Nanobody variants against the arsenical resistance operon repressor

This site on the arsenical resistance operon repressor is mostly helix surface, with acidic, basic, neutral polar and aliphatic side chains close together. A binder has to displace water from this mixed surface and compensate the polar groups it covers. All structures and outcomes described here are a model's predictions, and none comes from an experiment.

Target sequence: MADQLTPTTVFKCLADDNRVRMMLLIAREGELCVCELTCALNESQPKVSRHLAQLRTCGLLSDRRQGQWVYYRLHPDLPGWVHQVLTVVLESNGHWLSPDAKRLEEMGDRPERAAACCPVR

Starting nanobody: QVQLQESGGGLVQAGGSLRLSCAASERISGFLLMGWYRQAPGKEREFVATITIVGTTDYADSVKGRFTISRDNAKNTVYLQMNSLKPEDTAVYYCAAARGGSRSSITYWGQGTQVTVSS

Computed backbone of the complex, before any changes:
Amino acid sequence: MADQLTPTTVFKCLADDNRVRMMLLIAREGELCVCELTCALNESQPKVSRHLAQLRTCGLLSDRRQGQWVYYRLHPDLPGWVHQVLTVVLESNGHWLSPDAKRLEEMGDRPERAAACCPVR
Amino acid sequence: QVQLQESGGGLVQAGGSLRLSCAASERISGFLLMGWYRQAPGKEREFVATITIVGTTDYADSVKGRFTISRDNAKNTVYLQMNSLKPEDTAVYYCAAARGGSRSSITYWGQGTQVTVSS
């Protein structure tokens, strides 16, 4: 985890189409698991997992474990300006994110979506 | 554990005003979305207003122009100013919060405060 979140560090970590889409989906939903993100992005699990690891390493995401499943959320120690940047981007780019958001919504609403996608065991 | 505590409810005449407050046990700068919902007896809880961490507001059509939501991070409080109250605004009002930016991500709720508007 980086000792200091500078604008350069944040924007370098976000300089990838998938990482931005994942960050925006997580910011929109609060938290998401790997399988929700793979479905939403229509990408392979290894690719999504690598991006999640990068986002965690740079200090933008944290994870929590529930049983054998891992959920990712915005890091609780994020400075306020990062939250504001993500919120502005999310509010201004709904059309750009729409295909990903639609695939996520087609999985069902929470909590049913989480149960179907991220089963216990 | 996040706790949300509403205050400011009560009995008011139609056409009157009330201001609801919601105090949080954690810094509200950690909630990308906060808002107010209400529930009248025998009805489902319904959306009233939300405000994002950057101040973008949204309102139910039934209250637009009469209610104003605001947040004060320094006081760790979200407010609902309710003007031109009508008997149909009578309900228990709940403070709501989410760590995500959408209403579907709301997971924190207050205990509720009663608002009664008499004709």
């Amino acid at each position: 985890m980086a000792d200091q979140l500078t604008p350069t560090t944040v924007f370098k970590c976000l300089a990838d189409d998938n990482r931005v889409r994942m960050m925006l989906l997580i910011a929109r939903e609060g938290e998401l698991c790997v399988c929700e993100l793979t479905c939403a992005l229509n990408e392979s699990q290894p690719k999504v997992s690598r991006h999640l690891a990068q986002l965690r390493t740079c200090g933008l995401l944290s994870d929590r474990r529930q049983g054998q499943w891992v959920y990712y959320r915005l890091h609780p120690d994020l400075p306020g300006w990062v939250h504001q940047v993500l919120t502005v981007v999310l509010e201004s780019n709904g059309h750009w994110l729409s295909p990903d958001a639609k695939r996520l919504e087609e999985m069902g609403d929470r909590p049913e979506r989480a149960a179907a996608c991220c089963p216990v065991r | 554990q996040v706790q949300l505590q509403e205050s400011g409810g009560g009995l008011v005449q139609a056409g009157g005003s009330l201001r609801l407050s919601c105090a949080a046990s954690e810094r509200i700068s950690g909630f990308l979305l906060m808002g107010w919902y209400r529930q009248a007896p025998g009805k489902e809880r319904e959306f009233v207003a939300t405000i994002t961490i950057v101040g973008t507001t949204d309102y139910a059509d039934s209250v637009k122009g009469r209610f104003t939501i605001s947040r004060d991070n320094a006081k760790n409080t979200v407010y609902l100013q309710m003007n031109s109250l009508k008997p149909e605004d009578t309900a228990v009002y709940y403070c709501a919060a989410a760590r995500g930016g959408s209403r579907s991500s709301i997971t924190y709720w207050g205990q509720g405060t009663q608002v009664t508007v008499s004709s």

Residues are numbered sequentially along each chain, without an antibody numbering scheme. In the starting complex, CDR1 places L32 against target A27 and H83, and S29 has a backbone hydrogen bond with H83. In CDR2, I53 and V54 lie along the target helix bearing H83, Q84, T87 and V88, while T52 and T56 hydrogen bond to its E91. In CDR3, G101 pairs backbone to backbone with target A27 and R28, S102 does so with R28, and S105 rests on target E29. Each candidate carries one substitution and is compared with its parent, the best design so far.

1. V54→Q, in CDR2, is predicted to impair binding severely. The valine sits against target Q84, T87 and V88, whereas the glutamine candidate cannot be placed reliably on the target. A long side chain ending in an amide probably suits this partly apolar patch less well than a compact hydrocarbon does.

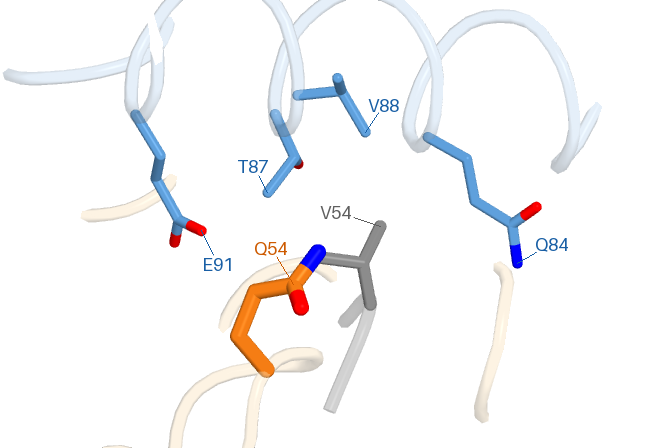
V54→Q beside target Q84, T87, V88 and E91, with the old side chain in gray, the new one in orange and target residues in blue. Here and below, any dashes link polar atoms that lie close in one sampled model; the discussion ignores those that don't recur across predictions.

2. S102→R, in CDR3, is expected to enhance affinity. Arginine gives up the serine's additional hydrogen bond to the backbone of target R28, but keeps the backbone pairing and packing there, and adds salt bridges to target E29 and E105. These appear to outweigh the cost of approaching the positive charge of R28. This candidate becomes the parent.

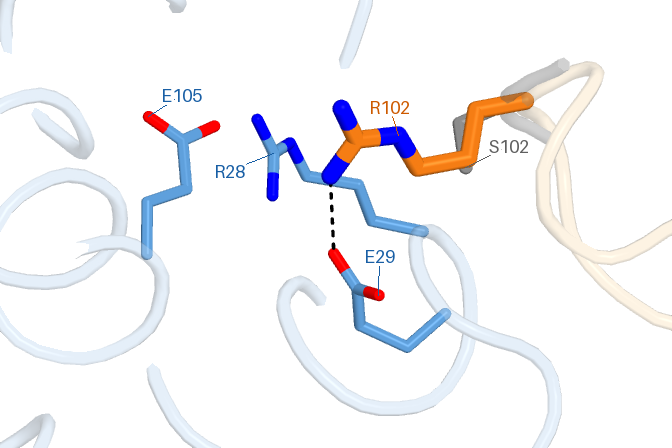
S102→R with target R28, E29 and E105.

3. V54→H is far inferior by the score. No dependable binding mode replaces the valine's fit against target Q84, T87 and V88. The flat, polar imidazole is plausibly a poor match in both shape and chemistry for a place occupied by methyl groups.

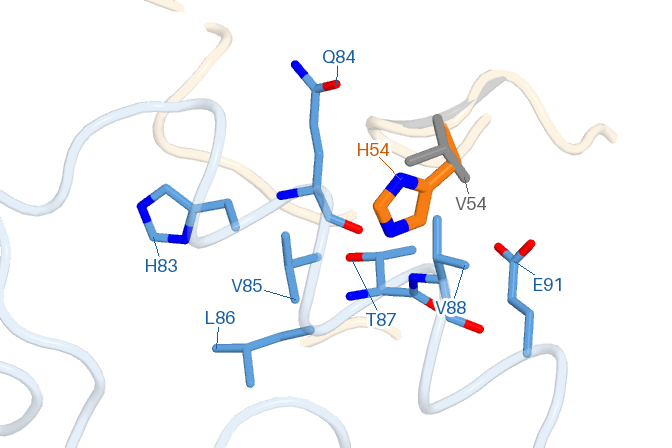
V54→H laid onto the parent's pose, beside target H83 through V88 and E91.

4. With I53→N, next door in CDR2, affinity is expected to be greatly reduced. In the parent, the isoleucine covers target H83, Q84 and T87; with asparagine, the arrangement of the complex is uncertain. Although those target residues are polar, their ring, methylene and methyl surfaces can support nonpolar packing, which an amide would probably provide less well.

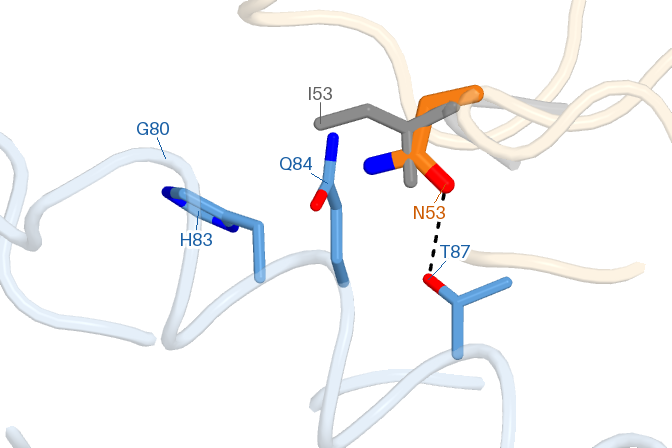
I53→N with target G80, H83, Q84 and T87.

5. R102→G is predicted to impair binding badly. Glycine has no side chain to bridge to target E29 and E105 or to lie against R28, and the candidate has no well-defined placement. Extra backbone freedom may also unsettle the pairing of CDR3 with the target's main chain.

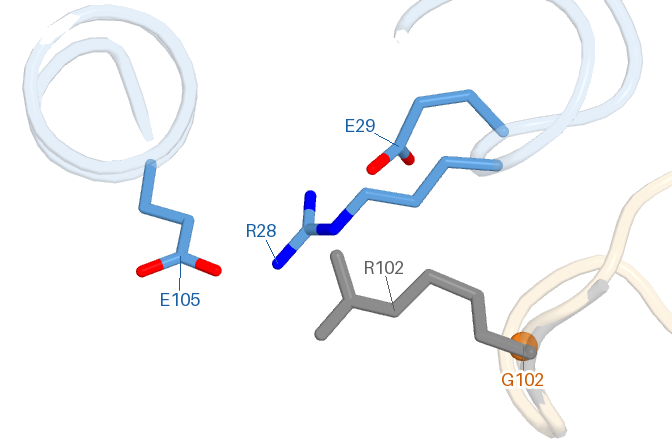
R102→G superposed on the parent's pose, with target R28, E29 and E105.

6. V54→I comes out about level by the score, so the parent keeps valine. Isoleucine preserves the contacts with target Q84, T87 and V88 and also reaches E91. A branched aliphatic side chain seems to be what matters here, with room for an extra carbon but no evident reward for it.

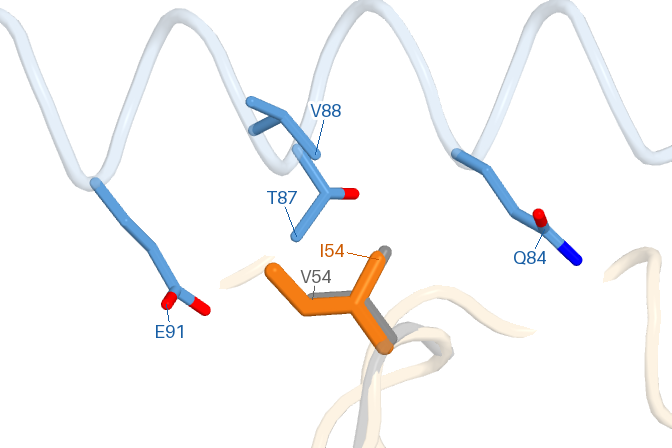
V54→I against target Q84, T87, V88 and E91.

7. R102→A is expected to reduce affinity, though less drastically than glycine. Alanine retains both the backbone hydrogen bond and the packing with target R28, while the salt bridges to E29 and E105 disappear. Because the other contacts survive, this comparison suggests that the ion pairs are worth more than relief from the neighbouring positive charge.

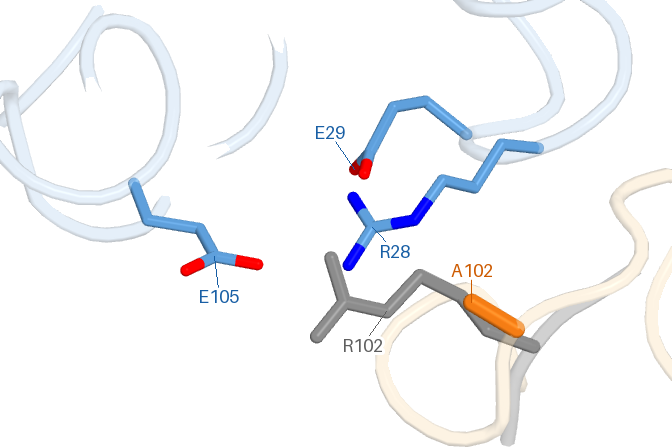
R102→A beside target R28, E29 and E105.

8. The charge reversal R102→D is greatly inferior by the score. The model finds no convincing complex. In the parent's geometry, a carboxylate would face the region of target E29 and E105, so attraction probably gives way to repulsion, and nearby target R28 apparently cannot compensate.

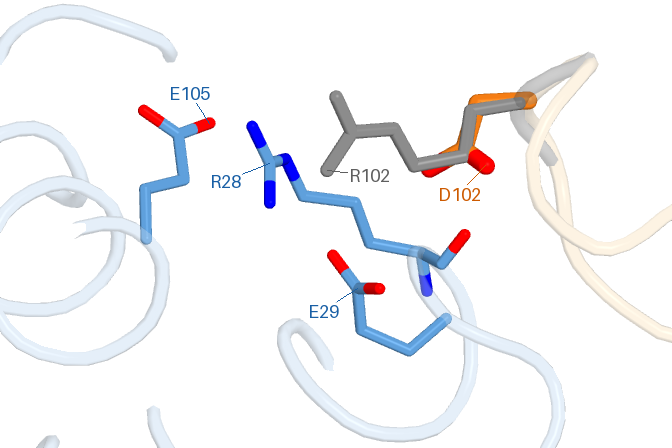
R102→D laid onto the parent's pose, near target R28, E29 and E105.

9. T56→I, in CDR2, is predicted to impair binding sharply. Threonine both touches target E91 and hydrogen bonds to it. Isoleucine keeps the branching but lacks the hydroxyl, and its candidate has no reliable docking geometry. A likely cost is covering a carboxylate while taking away one of its donors, though added bulk could contribute.

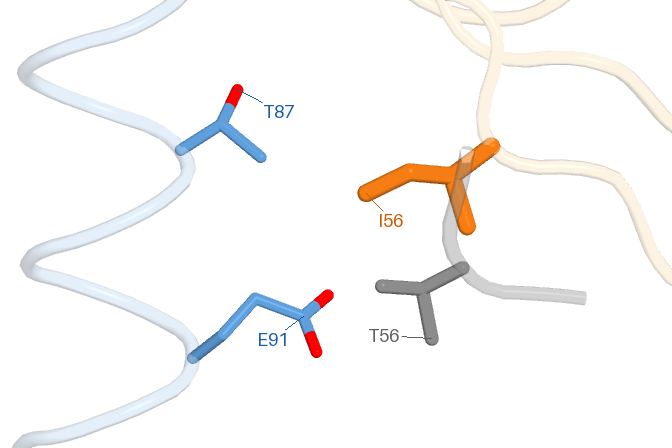
T56→I with target T87 and E91.

10. In CDR1, S29→D is superior by the score and is carried forward alongside R102. In the parent, serine only grazes target G80 and H83, whereas aspartate settles against G80. A glycine leaves the helix surface open, which may let the larger side chain fit closely. No salt bridge appears, so the role of the charge is unclear.

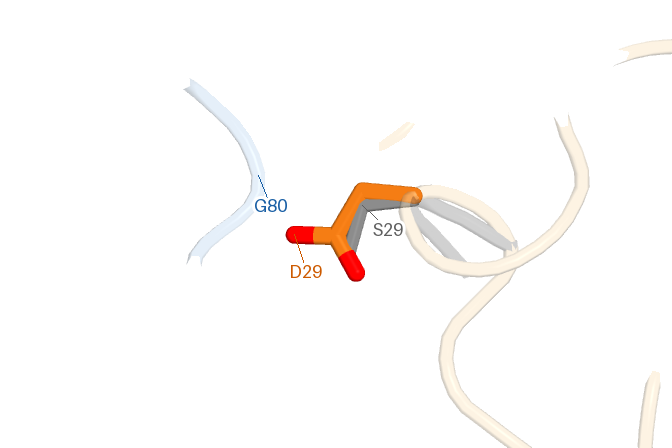
S29→D next to target G80.

11. D29→P is expected to reduce affinity. The contact with target G80 goes, and proline finds no lasting partner. Elsewhere, binder S105 gains packing against target E29, while binder R99 comes near the like charge of target R73. Proline's constrained backbone may shift how the nanobody sits, so the penalty need not be purely local.

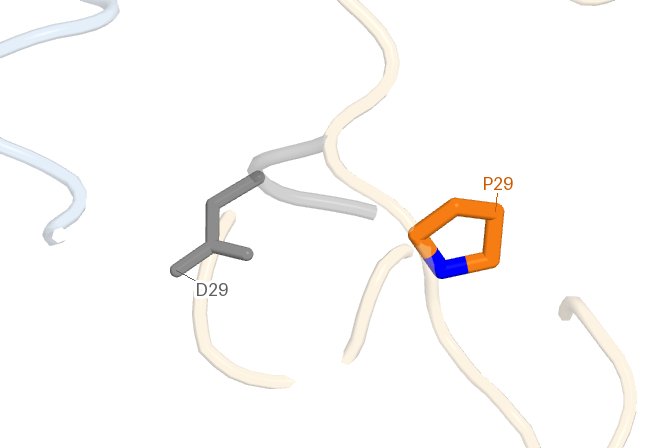
D29→P with the parent laid onto the new pose and no target residue near enough to be drawn.

12. S105→H, in CDR3, is predicted to impair binding strongly. The parent's serine just brushes target R28, E29 and G30. Histidine lies against E29 and hydrogen bonds to both its side chain and its backbone. These contacts look favorable and do not explain the result; a cost in desolvation or loop strain is possible.

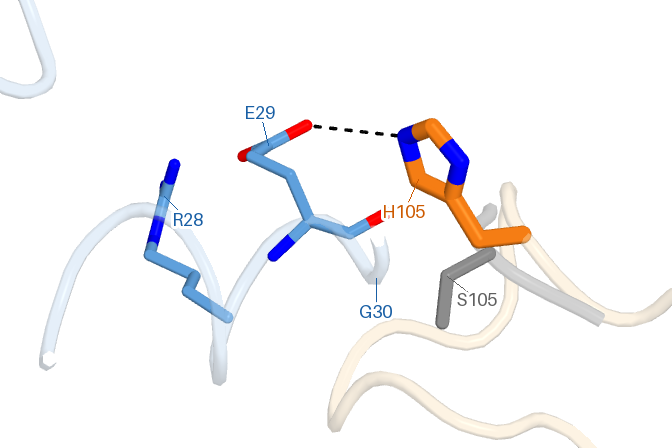
S105→H with target R28, E29 and G30.

13. G100→E, also in CDR3, is much inferior by the score. Glycine skims target A27 through G30, and the glutamate candidate has no trustworthy bound structure. The new side chain might crowd the adjacent backbone pairing, repel target E29, or disfavor a loop conformation that glycine permits. This substitution alone cannot separate those effects.

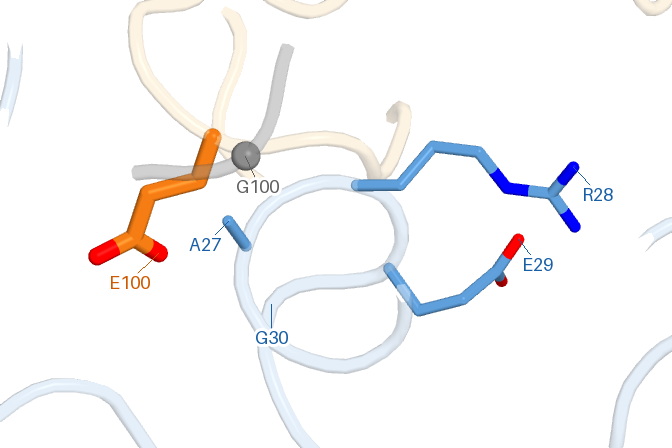
G100→E beside target A27, R28, E29 and G30.

14. S105→Y is expected to reduce affinity greatly. Serine's glancing contact with target R28, E29 and G30 gives way to a complex that cannot be modelled with confidence. Taken with histidine, tyrosine suggests that this position tolerates large rings poorly, even though the serine itself does little at the interface.

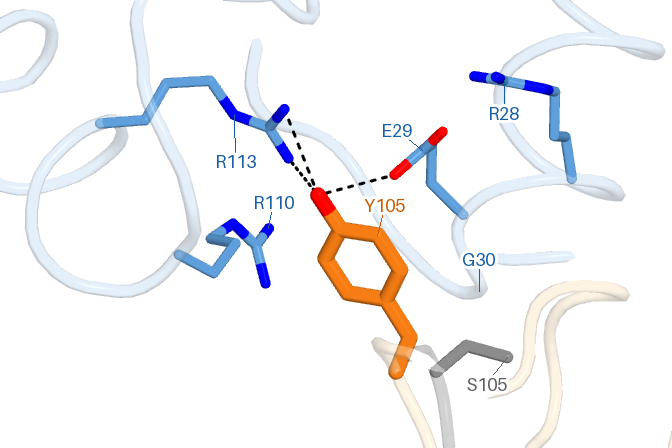
S105→Y with target R28, E29, G30, R110 and R113.

15. I53→V is predicted to improve binding, and V53 joins D29 and R102 in the parent. Valine covers the same target residues, H83, Q84 and T87, with one carbon fewer, and binder D29 gains a backbone hydrogen bond with H83. The shorter side chain may let CDR1 seat better while preserving the nonpolar packing.

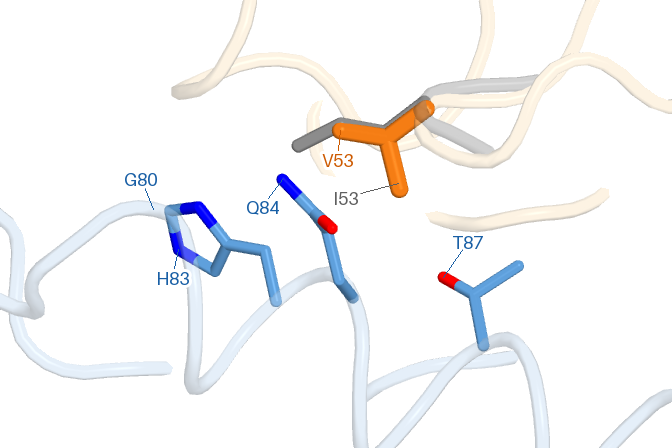
I53→V against target G80, H83, Q84 and T87.

16. V54→N is far inferior by the score. Asparagine still touches target Q84 and T87 and adds a hydrogen bond to the Q84 backbone, but it loses V88. Together with the glutamine, histidine and isoleucine candidates, this suggests that aliphatic packing here is worth more than a new polar bond.

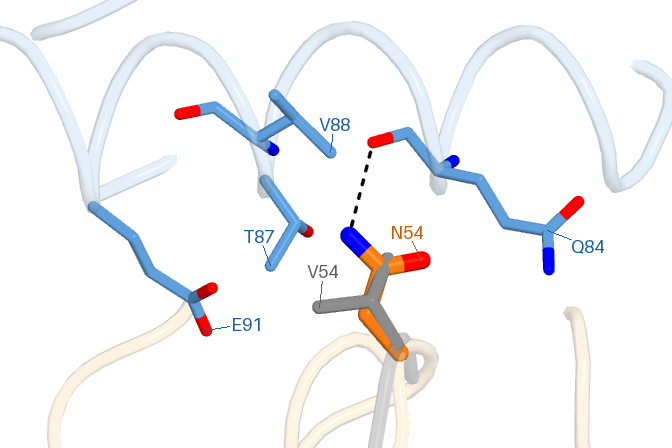
V54→N with target Q84, T87, V88 and E91.

17. T52→S, in CDR2, leaves predicted binding essentially unchanged, and the parent retains threonine. Serine keeps the hydrogen bond to target E91, although binder V53 loses its packing against target H83. The hydroxyl therefore seems to be the useful part of this residue.

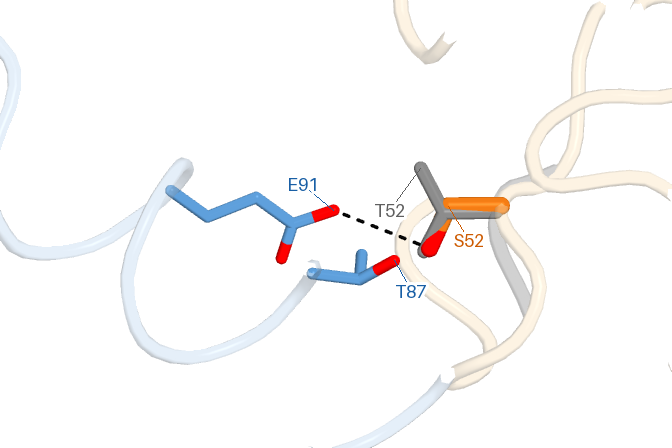
T52→S beside target T87 and E91.

The best design overall is candidate 15, which carries S29→D + I53→V + S102→R. It is far superior to the starting nanobody by the score, and its interface is modelled with confidence.

Final sequence: QVQLQESGGGLVQAGGSLRLSCAASERIDGFLLMGWYRQAPGKEREFVATITVVGTTDYADSVKGRFTISRDNAKNTVYLQMNSLKPEDTAVYYCAAARGGRRSSITYWGQGTQVTVSS

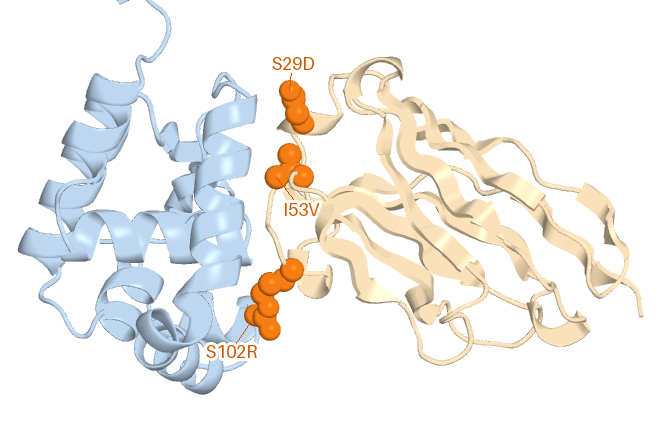
The whole final complex, with the target in pale blue, the nanobody in pale orange and the side chains of D29, V53 and R102 as orange spheres.

Along the target helix from H83 to V88, the predictions favor branched aliphatic side chains at binder positions 53 and 54: valine ahead of isoleucine at 53, and either at 54. Further along, they favor hydroxyls facing target E91, with threonine or serine at 52 and threonine at 56. In CDR1, aspartate is the preferred residue of those tried at 29, beside target G80 and H83. Binder L32 rests against target A27, L74 and H83, although no candidate tests it.

In CDR3, the favored arrangement pairs the backbone of G101 and R102 with the target's main chain at A27 and R28, and extends the arginine to target E29 and E105. The neighbouring binder positions do best as the small residues G100 and S105. The predictions argue against polar replacements at 53 and 54, isoleucine at 56, proline at 29, glutamate at 100, large rings at 105, and removing or reversing the positive charge at 102.